Side-chain replacements in a minibinder against a Penicillium C2H2-type domain protein

The target was a C2H2-type domain-containing protein from Penicillium, and the sequence used may represent a single domain of it.

Target sequence: MATMVPGPMGNNPHLHNWKCWFCENCYLGFSGILEHWEEGRCVKYGRIKELVFETPEYAWCANKLIDQFPFFCYECRAHYQQISQVYYHVERSASCQHLLHEDHCLGALQKFILDYYHAYGMDSADLM

Starting binder, a 65-residue design with two helices: MSEELRELLERIEEFAELGENNLRSVIDDPGSSEREVLWTVRAVEYYLEQIRELIAEVEEEVAQQ

Structure prediction before any mutation:
């Protein structure tokens, strides 16, 4: 963004554009690009949700409690249907935004997701 | 009180707490967007549906006692 315009959070460093590696469209915040990938029109989302549930460091909730809203913010405990919705919330919440720091769970998860899609892009390019 | 009844009541309390947590996340946060409010409303709607189903199970369990 050439000129910063105050949003709901003022000068929020988490609400800058992300360019998709696969379609080259731009999306607002990591939540925006993850939501784009979750839709499955550009790249298949299907294994990231499974890998998150299978990986203890990223497992969010048991299916026994809430099968439709399994993802949640560790700070406020609000529950969401998709991982991108958790990021959308924390990116815009002053009280929860610290969870995006690399020392916290959502920072680590963001890196894991980015690494996953980066590797997926390399494999898909080889198959093309 | 039977173990079955106690478990049903505990699940009702859990869904009520989930509703409170989602509501608090938007009520207490001035940065909440219309999308977050919509997600919260949908989540609370689901939790209330689950609570109503559990209440029906409680009524059935009480009737068997």
């Amino acid at each position: 963004m050439a000129t910063m315009v105050p949003g709901p959070m003022g000068n929020n460093p988490h609400l800058h554009n992300w360019k998709c590696w696969f379609c080259e469209n731009c999306y607002l915040g990591f939540s925006g690009i993850l939501e784009h990938w979750e839709e499955g029109r550009c790249v298949k989302y299907g294994r990231i949700k499974e890998l998150v549930f299978e990986t203890p460091e990223y497992a969010w909730c048991a299916n026994k409690l809430i099968d439709q809203f399994p993802f949640f913010c560790y700070e406020c405990r609000a529950h969401y249907q998709q991982i991108s919705q958790v990021y959308y919330h924390v990116e815009r919440s002053a009280s929860c935004q610290h969870l995006l720091h690399e020392d916290h769970c959502l920072g680590a998860l963001q890196k894991f997701i980015l690494d996953y899609y980066h590797a997926y892009g390399m494999d898909s390019a080889d198959l093309m | 009180m039977s173990e079955e009844l106690r478990e049903l009541l505990e699940r009702i309390e859990e869904f009520a707490e989930l509703g409170e947590n989602n509501l608090r996340s938007v009520i207490d946060d001035p940065g909440s967007s219309e999308r977050e409010v919509l997600w919260t409303v949908r989540a609370v709607e689901y939790y209330l549906e689950q609570i109503r189903e559990l209440i029906a199970e409680v009524e059935e369990e009480v009737a068997q006692q």

The site on the target comprised a loop stretch including Leu65, Ile66, Gln68 and Phe69, strand residues from Arg77 to Tyr80, and the helical residues Glu35, Gln85, Tyr88 and His89, with Ser93 nearby. Nothing here was measured: all structures and all effects on binding were computed. Each mutant was made from the best design available at that point, the running best, and compared with it.

Mutant 1. With arginine 42 to glutamine and valine 58 to alanine, the binder was predicted to bind about as favorably as the starting design. Both positions lay in its second helix. Arg42 had only grazed target Phe69, and glutamine grazed Phe69 and Gln81, while position 58 made no lasting contact in either form. Neither replacement was kept.

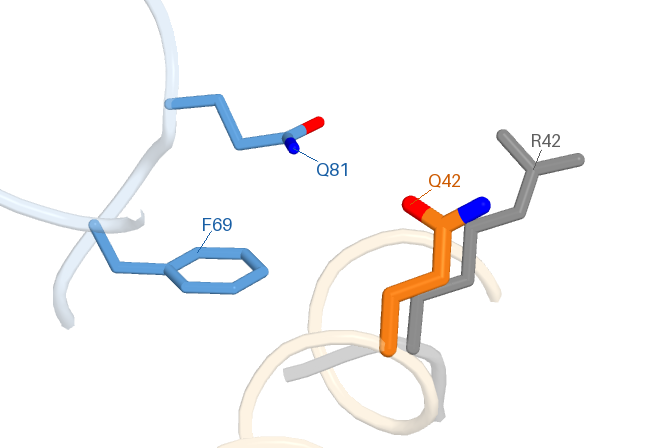
Arginine 42 to glutamine near target Phe69 and Gln81, with the old side chain in gray, the new one in orange and target residues in blue. In every panel, a dashed line is a polar contact in that particular model; a bond that most other predictions lack is treated as absent in the text.

Mutant 2. For glutamate 14 to leucine and leucine 18 to valine, both in the first helix, the prediction was better binding. Glu14 had made no steady contact, whereas leucine packed against target Leu65 and Ile66, plausibly a better match for those nonpolar side chains. Val18 retained the contacts with target Ile66 and His79. Binder Phe15 and Tyr47 gained packing on target Ile66 and Phe69, respectively, although binder Asp29 lost its hydrogen bond to Ser93 and binder Glu36 disengaged from His89. Both replacements were carried forward, their separate contributions unresolved.

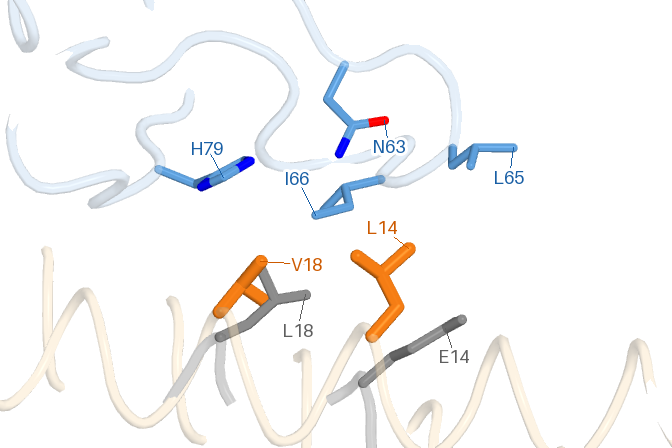
Glutamate 14 to leucine and leucine 18 to valine beside target Leu65, Ile66 and His79.

Mutant 3. Leucine 14 to lysine and glutamate 36 to tyrosine were evaluated together and greatly hurt predicted binding. No reliable bound structure emerged. Lysine put a charge where leucine had covered target Leu65 and Ile66, and tyrosine put a bulky ring where Glu36, in the second helix, had rested on target Tyr88. Either could have been responsible, and both were discarded.

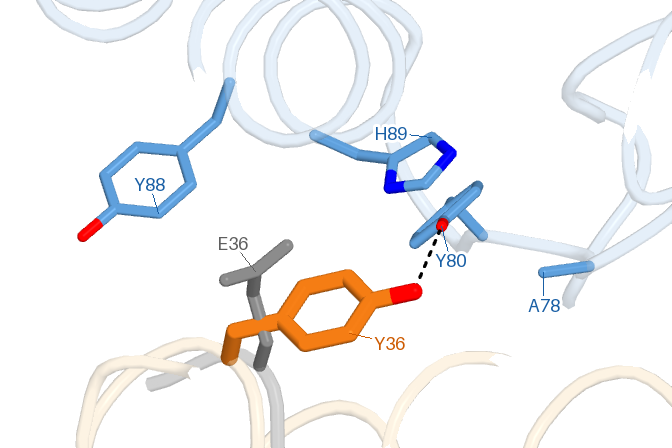
Glutamate 36 to tyrosine near target Tyr80, Tyr88 and His89.

Mutant 4. The effect of glutamate 36 to serine, arginine 42 to methionine and tyrosine 47 to tryptophan was to reduce predicted binding sharply. The binder could not be placed with confidence. Serine may have been too short to reach target Tyr88, and tryptophan too large for the place of Tyr47 against target Phe69. Arg42 had little contact to lose. The running best stood.

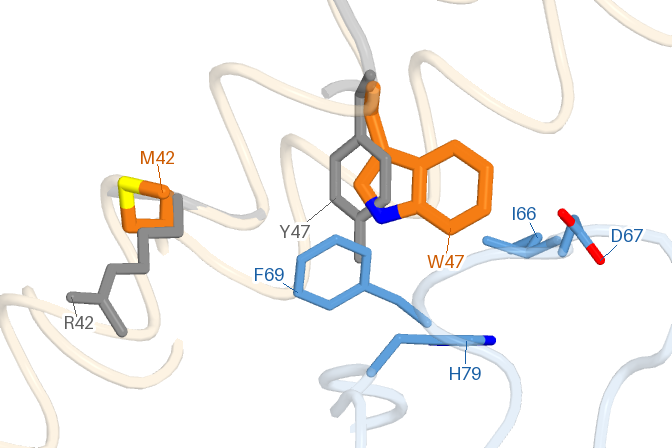
Arginine 42 to methionine and tyrosine 47 to tryptophan, overlaid on the earlier design's pose, near target Ile66, Phe69 and His79.

Mutant 5. Carrying phenylalanine 15 to histidine, asparagine 21 to aspartate and arginine 42 to glutamate, the binder was expected to bind more readily. All three kept their target partners: His15 packed on Ile66, Asp21 lay against Arg77, and Glu42 brushed Phe69. Binder Glu36 also recovered its hydrogen bond to target His89. A negative charge beside Arg77 may have helped, though no salt bridge was seen and no replacement could be credited alone. This became the running best.

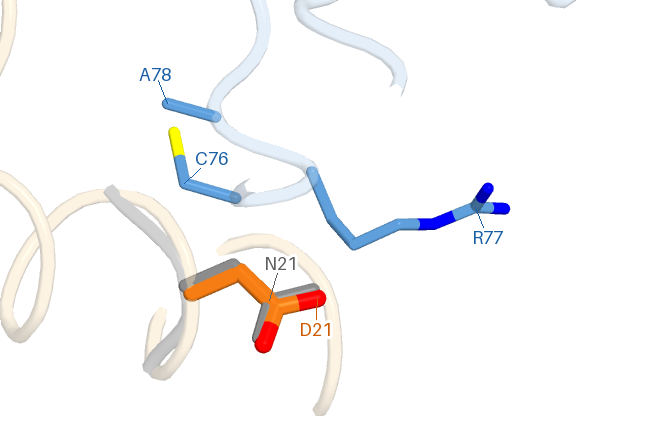
Asparagine 21 to aspartate beside target Cys76, Arg77 and Ala78.

Mutant 6. In the modelled complex, the variant with valine 18 to isoleucine and arginine 35 to lysine bound less favorably than the running best. Ile18 met target Ile66 and His79 as valine had. Lys35, in the second helix, still packed on target Tyr88 but lacked the salt bridge that arginine had formed with the target's Glu35. That loss was the likelier cause, suggesting that arginine's reach and broad charged group mattered beyond charge alone. The pair was dropped.

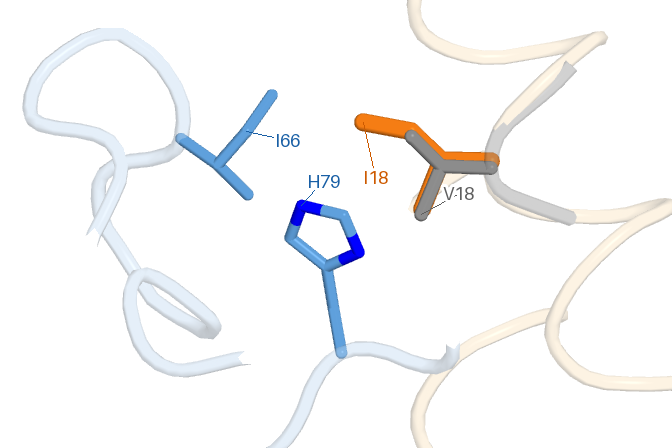
Valine 18 to isoleucine beside target Ile66 and His79.

Mutant 7. For aspartate 29 to tryptophan, glutamate 42 to aspartate and alanine 43 to arginine, the computed result was much worse binding. The model found no dependable placement. Asp29, in the binder's loop, and Glu42 had made only glancing contact with target Ser93 and Phe69, respectively. Ala43 had packed directly against Phe69, where a long, charged arginine may have been hard to accommodate. None of the three was retained.

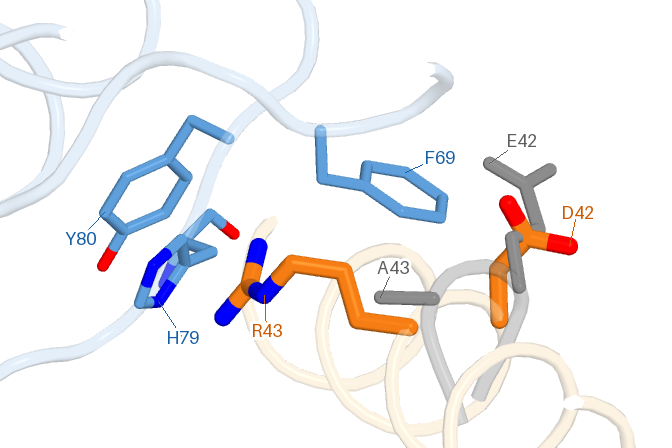
Glutamate 42 to aspartate and alanine 43 to arginine near target Phe69, His79 and Tyr80.

Mutant 8. Arginine 35 to tryptophan, glutamate 36 to leucine and tyrosine 46 to methionine, assessed together, severely hurt predicted binding. The bound arrangement was uncertain. The new side chains could not reproduce the salt bridge from binder Arg35 to target Glu35, the hydrogen bond from binder Glu36 to target His89, or the ring of binder Tyr46 against target Gln68 and Phe69. Any of these losses might have contributed, and the set was rejected.

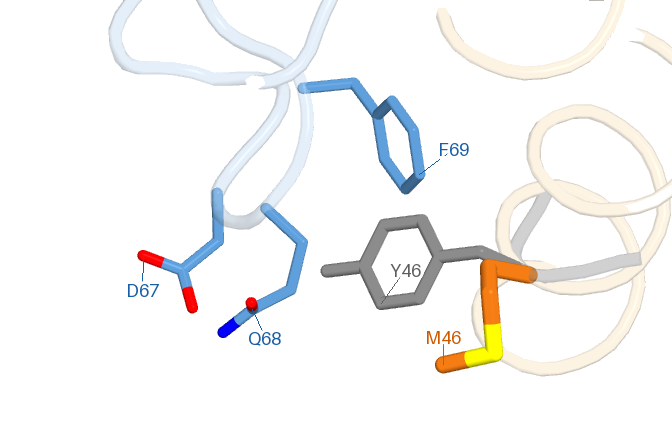
Tyrosine 46 to methionine, overlaid on the earlier design's pose, near target Asp67, Gln68 and Phe69.

Mutant 9. Together, aspartate 21 to phenylalanine, arginine 35 to tyrosine and glutamate 36 to methionine reduced predicted binding by a large margin. No trustworthy complex was obtained. Charged binder residues facing target Arg77, Glu35 and His89 had all given way to neutral, more hydrophobic ones, which probably suited these polar partners poorly. The running best was unchanged.

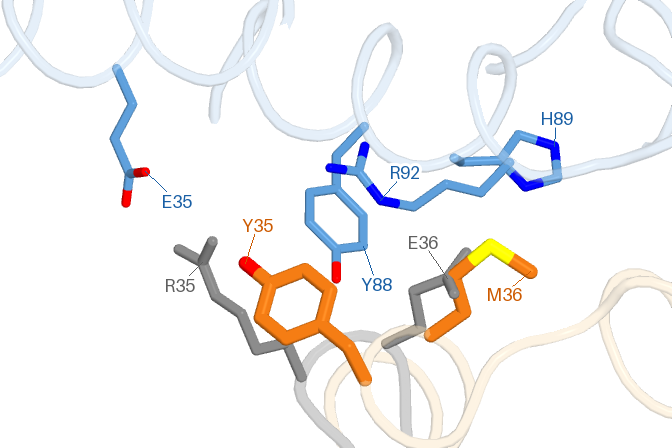
Arginine 35 to tyrosine and glutamate 36 to methionine near target Glu35, Tyr88, His89 and Arg92.

Mutant 10. With glutamate 42 to leucine, alanine 43 to leucine and tyrosine 47 to isoleucine, the binder was predicted to bind far less readily. Its position on the target was unresolved. All three original residues had bordered target Phe69, with Ala43 and Tyr47 packed against it. Branched side chains may have crowded that ring despite their matching hydrophobicity. These replacements were not kept.

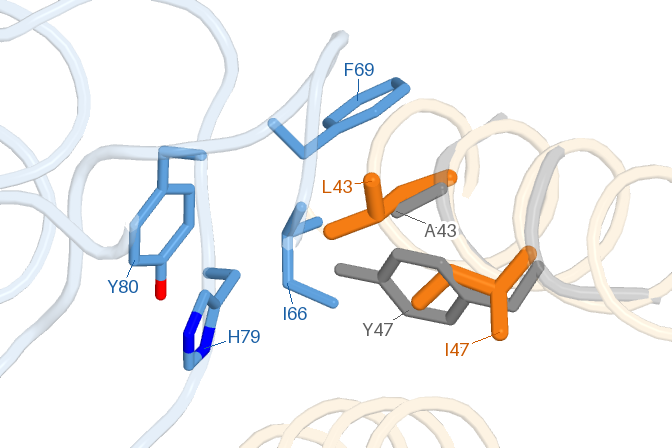
Alanine 43 to leucine and tyrosine 47 to isoleucine, overlaid on the earlier design's pose, near target Ile66, Phe69, His79 and Tyr80.

Mutant 11. The tyrosine 46 to leucine variant bound far less favorably than the running best in the computed comparison. This single replacement was enough to leave the complex without a reliable structure. Tyr46, in the second helix, had packed against target Gln68 and Phe69, and leucine presumably could not supply its reach, flat ring or hydroxyl. Tyrosine was retained.

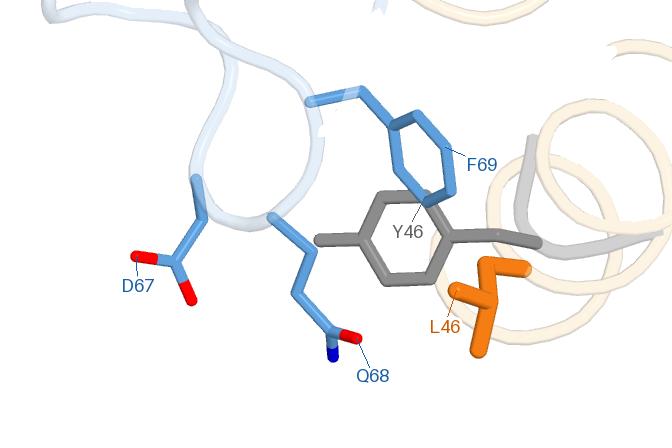
Tyrosine 46 to leucine near target Asp67, Gln68 and Phe69.

Mutant 12. For aspartate 29 to serine and tyrosine 47 to tryptophan, the forecast was much worse binding. Ser29 gave up a marginal contact with target Ser93. Trp47 kept target Phe69 and also reached Ile66 and His79, but binder Leu14 lost its packing on Leu65 and Ile66, and binder His15 came away from Ile66. The larger ring appeared to gain its contacts by displacing the first helix, although it was not tested alone. Both replacements were discarded.

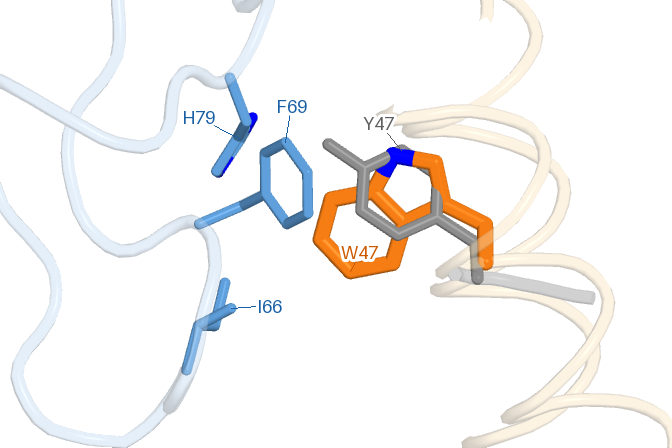
Tyrosine 47 to tryptophan beside target Ile66, Phe69 and His79.

Mutant 13. Aspartate 21 to isoleucine, evaluated alone, hurt predicted binding. Isoleucine still lay against target Arg77, but binder His15 lost its contact with target Ile66. The result suggested that a small polar residue, perhaps especially an acidic one, suited the neighboring arginine better than a branched hydrocarbon. Asp21 stayed.

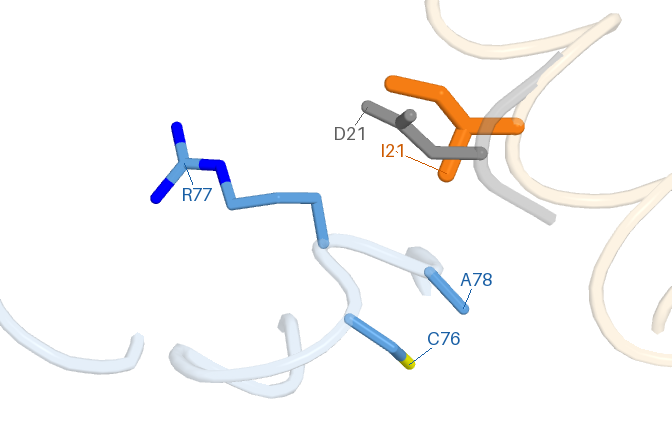
Aspartate 21 to isoleucine beside target Cys76, Arg77 and Ala78.

Mutant 14. The combined effect of serine 25 to alanine, glutamate 36 to aspartate and tyrosine 46 to phenylalanine was a steep fall in predicted binding. No confident binding mode remained. Ser25, in the first helix, had only skimmed target Cys76, Ala78 and Tyr80. The shorter Asp36 may have fallen short of target His89, and Phe46 lacked the tyrosine hydroxyl near target Gln68. Each change was chemically conservative, and the cause could not be isolated. None was adopted.

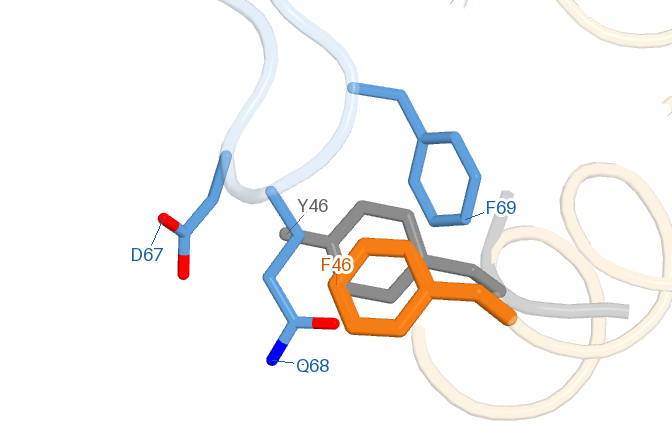
Tyrosine 46 to phenylalanine near target Asp67, Gln68 and Phe69.

Mutant 15. Given tyrosine 47 to methionine, the binder was expected to bind the target more readily. Tyrosine had packed on target Phe69, whereas methionine packed on both Phe69 and Ile66. Binder Glu42 also settled against Phe69, and binder Tyr46 gained a hydrogen bond to the backbone of target Gln68. A flexible, unbranched side chain apparently fitted this nonpolar patch without the crowding inferred for tryptophan and isoleucine. This became the running best.

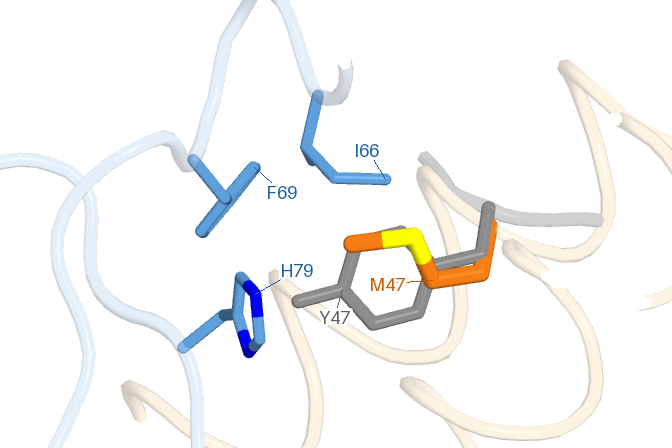
Tyrosine 47 to methionine beside target Ile66, Phe69 and His79.

Mutant 16. In the model, the variant with glutamate 42 to glutamine and alanine 43 to methionine bound less favorably than the running best. Gln42 only brushed target Phe69, while Met43 packed on it and extended to His79. Binder Met47 lost Phe69, and binder Tyr46 exchanged its hydrogen bond to the Gln68 backbone for one to target Asp67. Glutamine 42 had been tolerated in mutant 1, on a different background, so extra bulk at position 43 was the more likely cause. The pair was dropped.

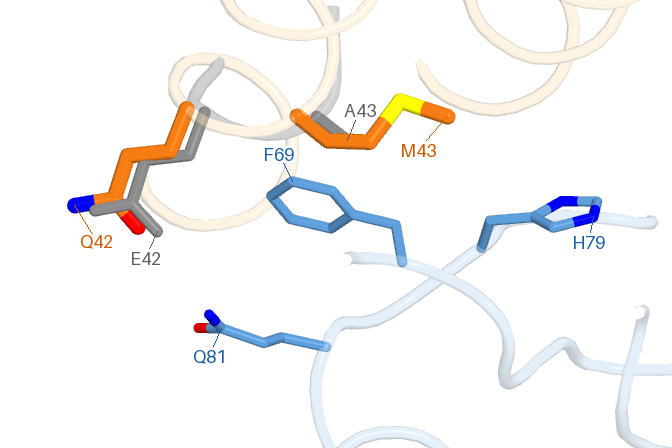
Glutamate 42 to glutamine and alanine 43 to methionine beside target Phe69, His79 and Gln81.

Mutant 17. For glutamate 36 to arginine, the prediction was worse binding. Arginine kept both packing and hydrogen bonding with target His89 and added a hydrogen bond to Tyr80, but it lost the packing on Tyr88. That loss, or the reversed charge next to binder Arg35, may have outweighed the new bond. Glutamate was retained.

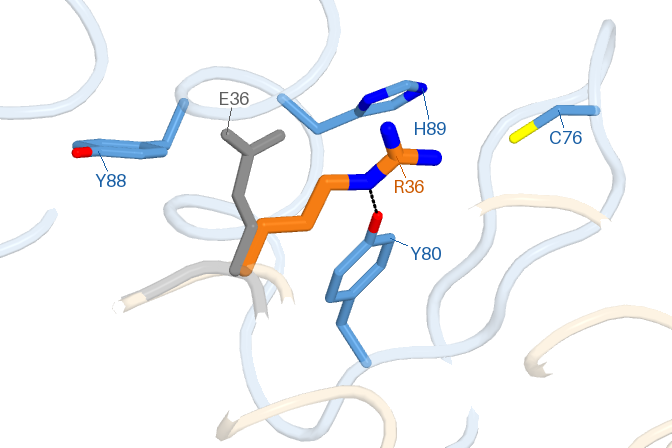
Glutamate 36 to arginine beside target Tyr80, Tyr88 and His89.

The best design overall was mutant 15, which had a confidently modelled interface and was predicted to bind far better than the start. It carried glutamate 14 to leucine, phenylalanine 15 to histidine, leucine 18 to valine, asparagine 21 to aspartate, arginine 42 to glutamate and tyrosine 47 to methionine.

Final binder: MSEELRELLERIELHAEVGEDNLRSVIDDPGSSEREVLWTVEAVEYMLEQIRELIAEVEEEVAQQ

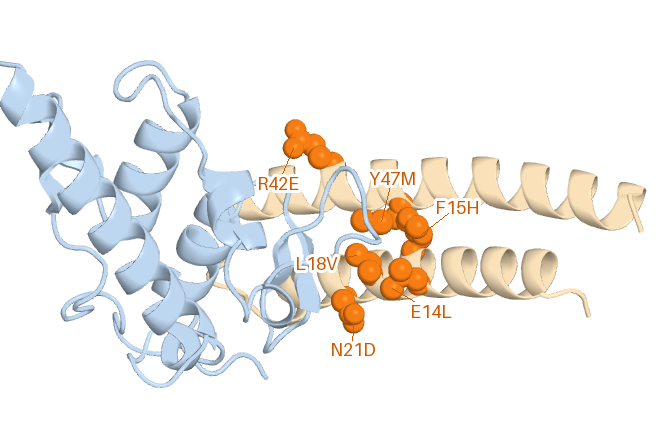
The whole final complex, with the target in pale blue, the binder in pale orange and the side chains that differ from the start as orange spheres.

The predictions favored close, uncrowded packing over the target's Leu65, Ile66 and Phe69. On the binder, this meant nonpolar Leu14 and Val18 alongside His15, a small alanine at 43 and a flexible methionine at 47, with Glu42 at the edge. Tyrosine was favored at 46, where it packed on the target loop and hydrogen bonded to the Gln68 backbone.

Elsewhere they favored matched polar partners: binder Asp21 beside target Arg77, Arg35 paired with the target's Glu35, and Glu36 against target Tyr88 and His89. Binder Asn22 bonded to the backbone of target His79, Ser33 bonded to Tyr88, and Trp39 packed on Tyr80, Gln85 and Tyr88, but these three were never varied.

Single replacements argued against isoleucine at binder position 21, arginine at 36 and leucine at 46. Combined replacements argued, less conclusively, against a positive charge at 14, loss of arginine at 35, shorter or hydrophobic residues at 36, larger residues at 43, and tryptophan or isoleucine at 47. In these predictions, a new contact was generally not worth having if it displaced the packing already in place.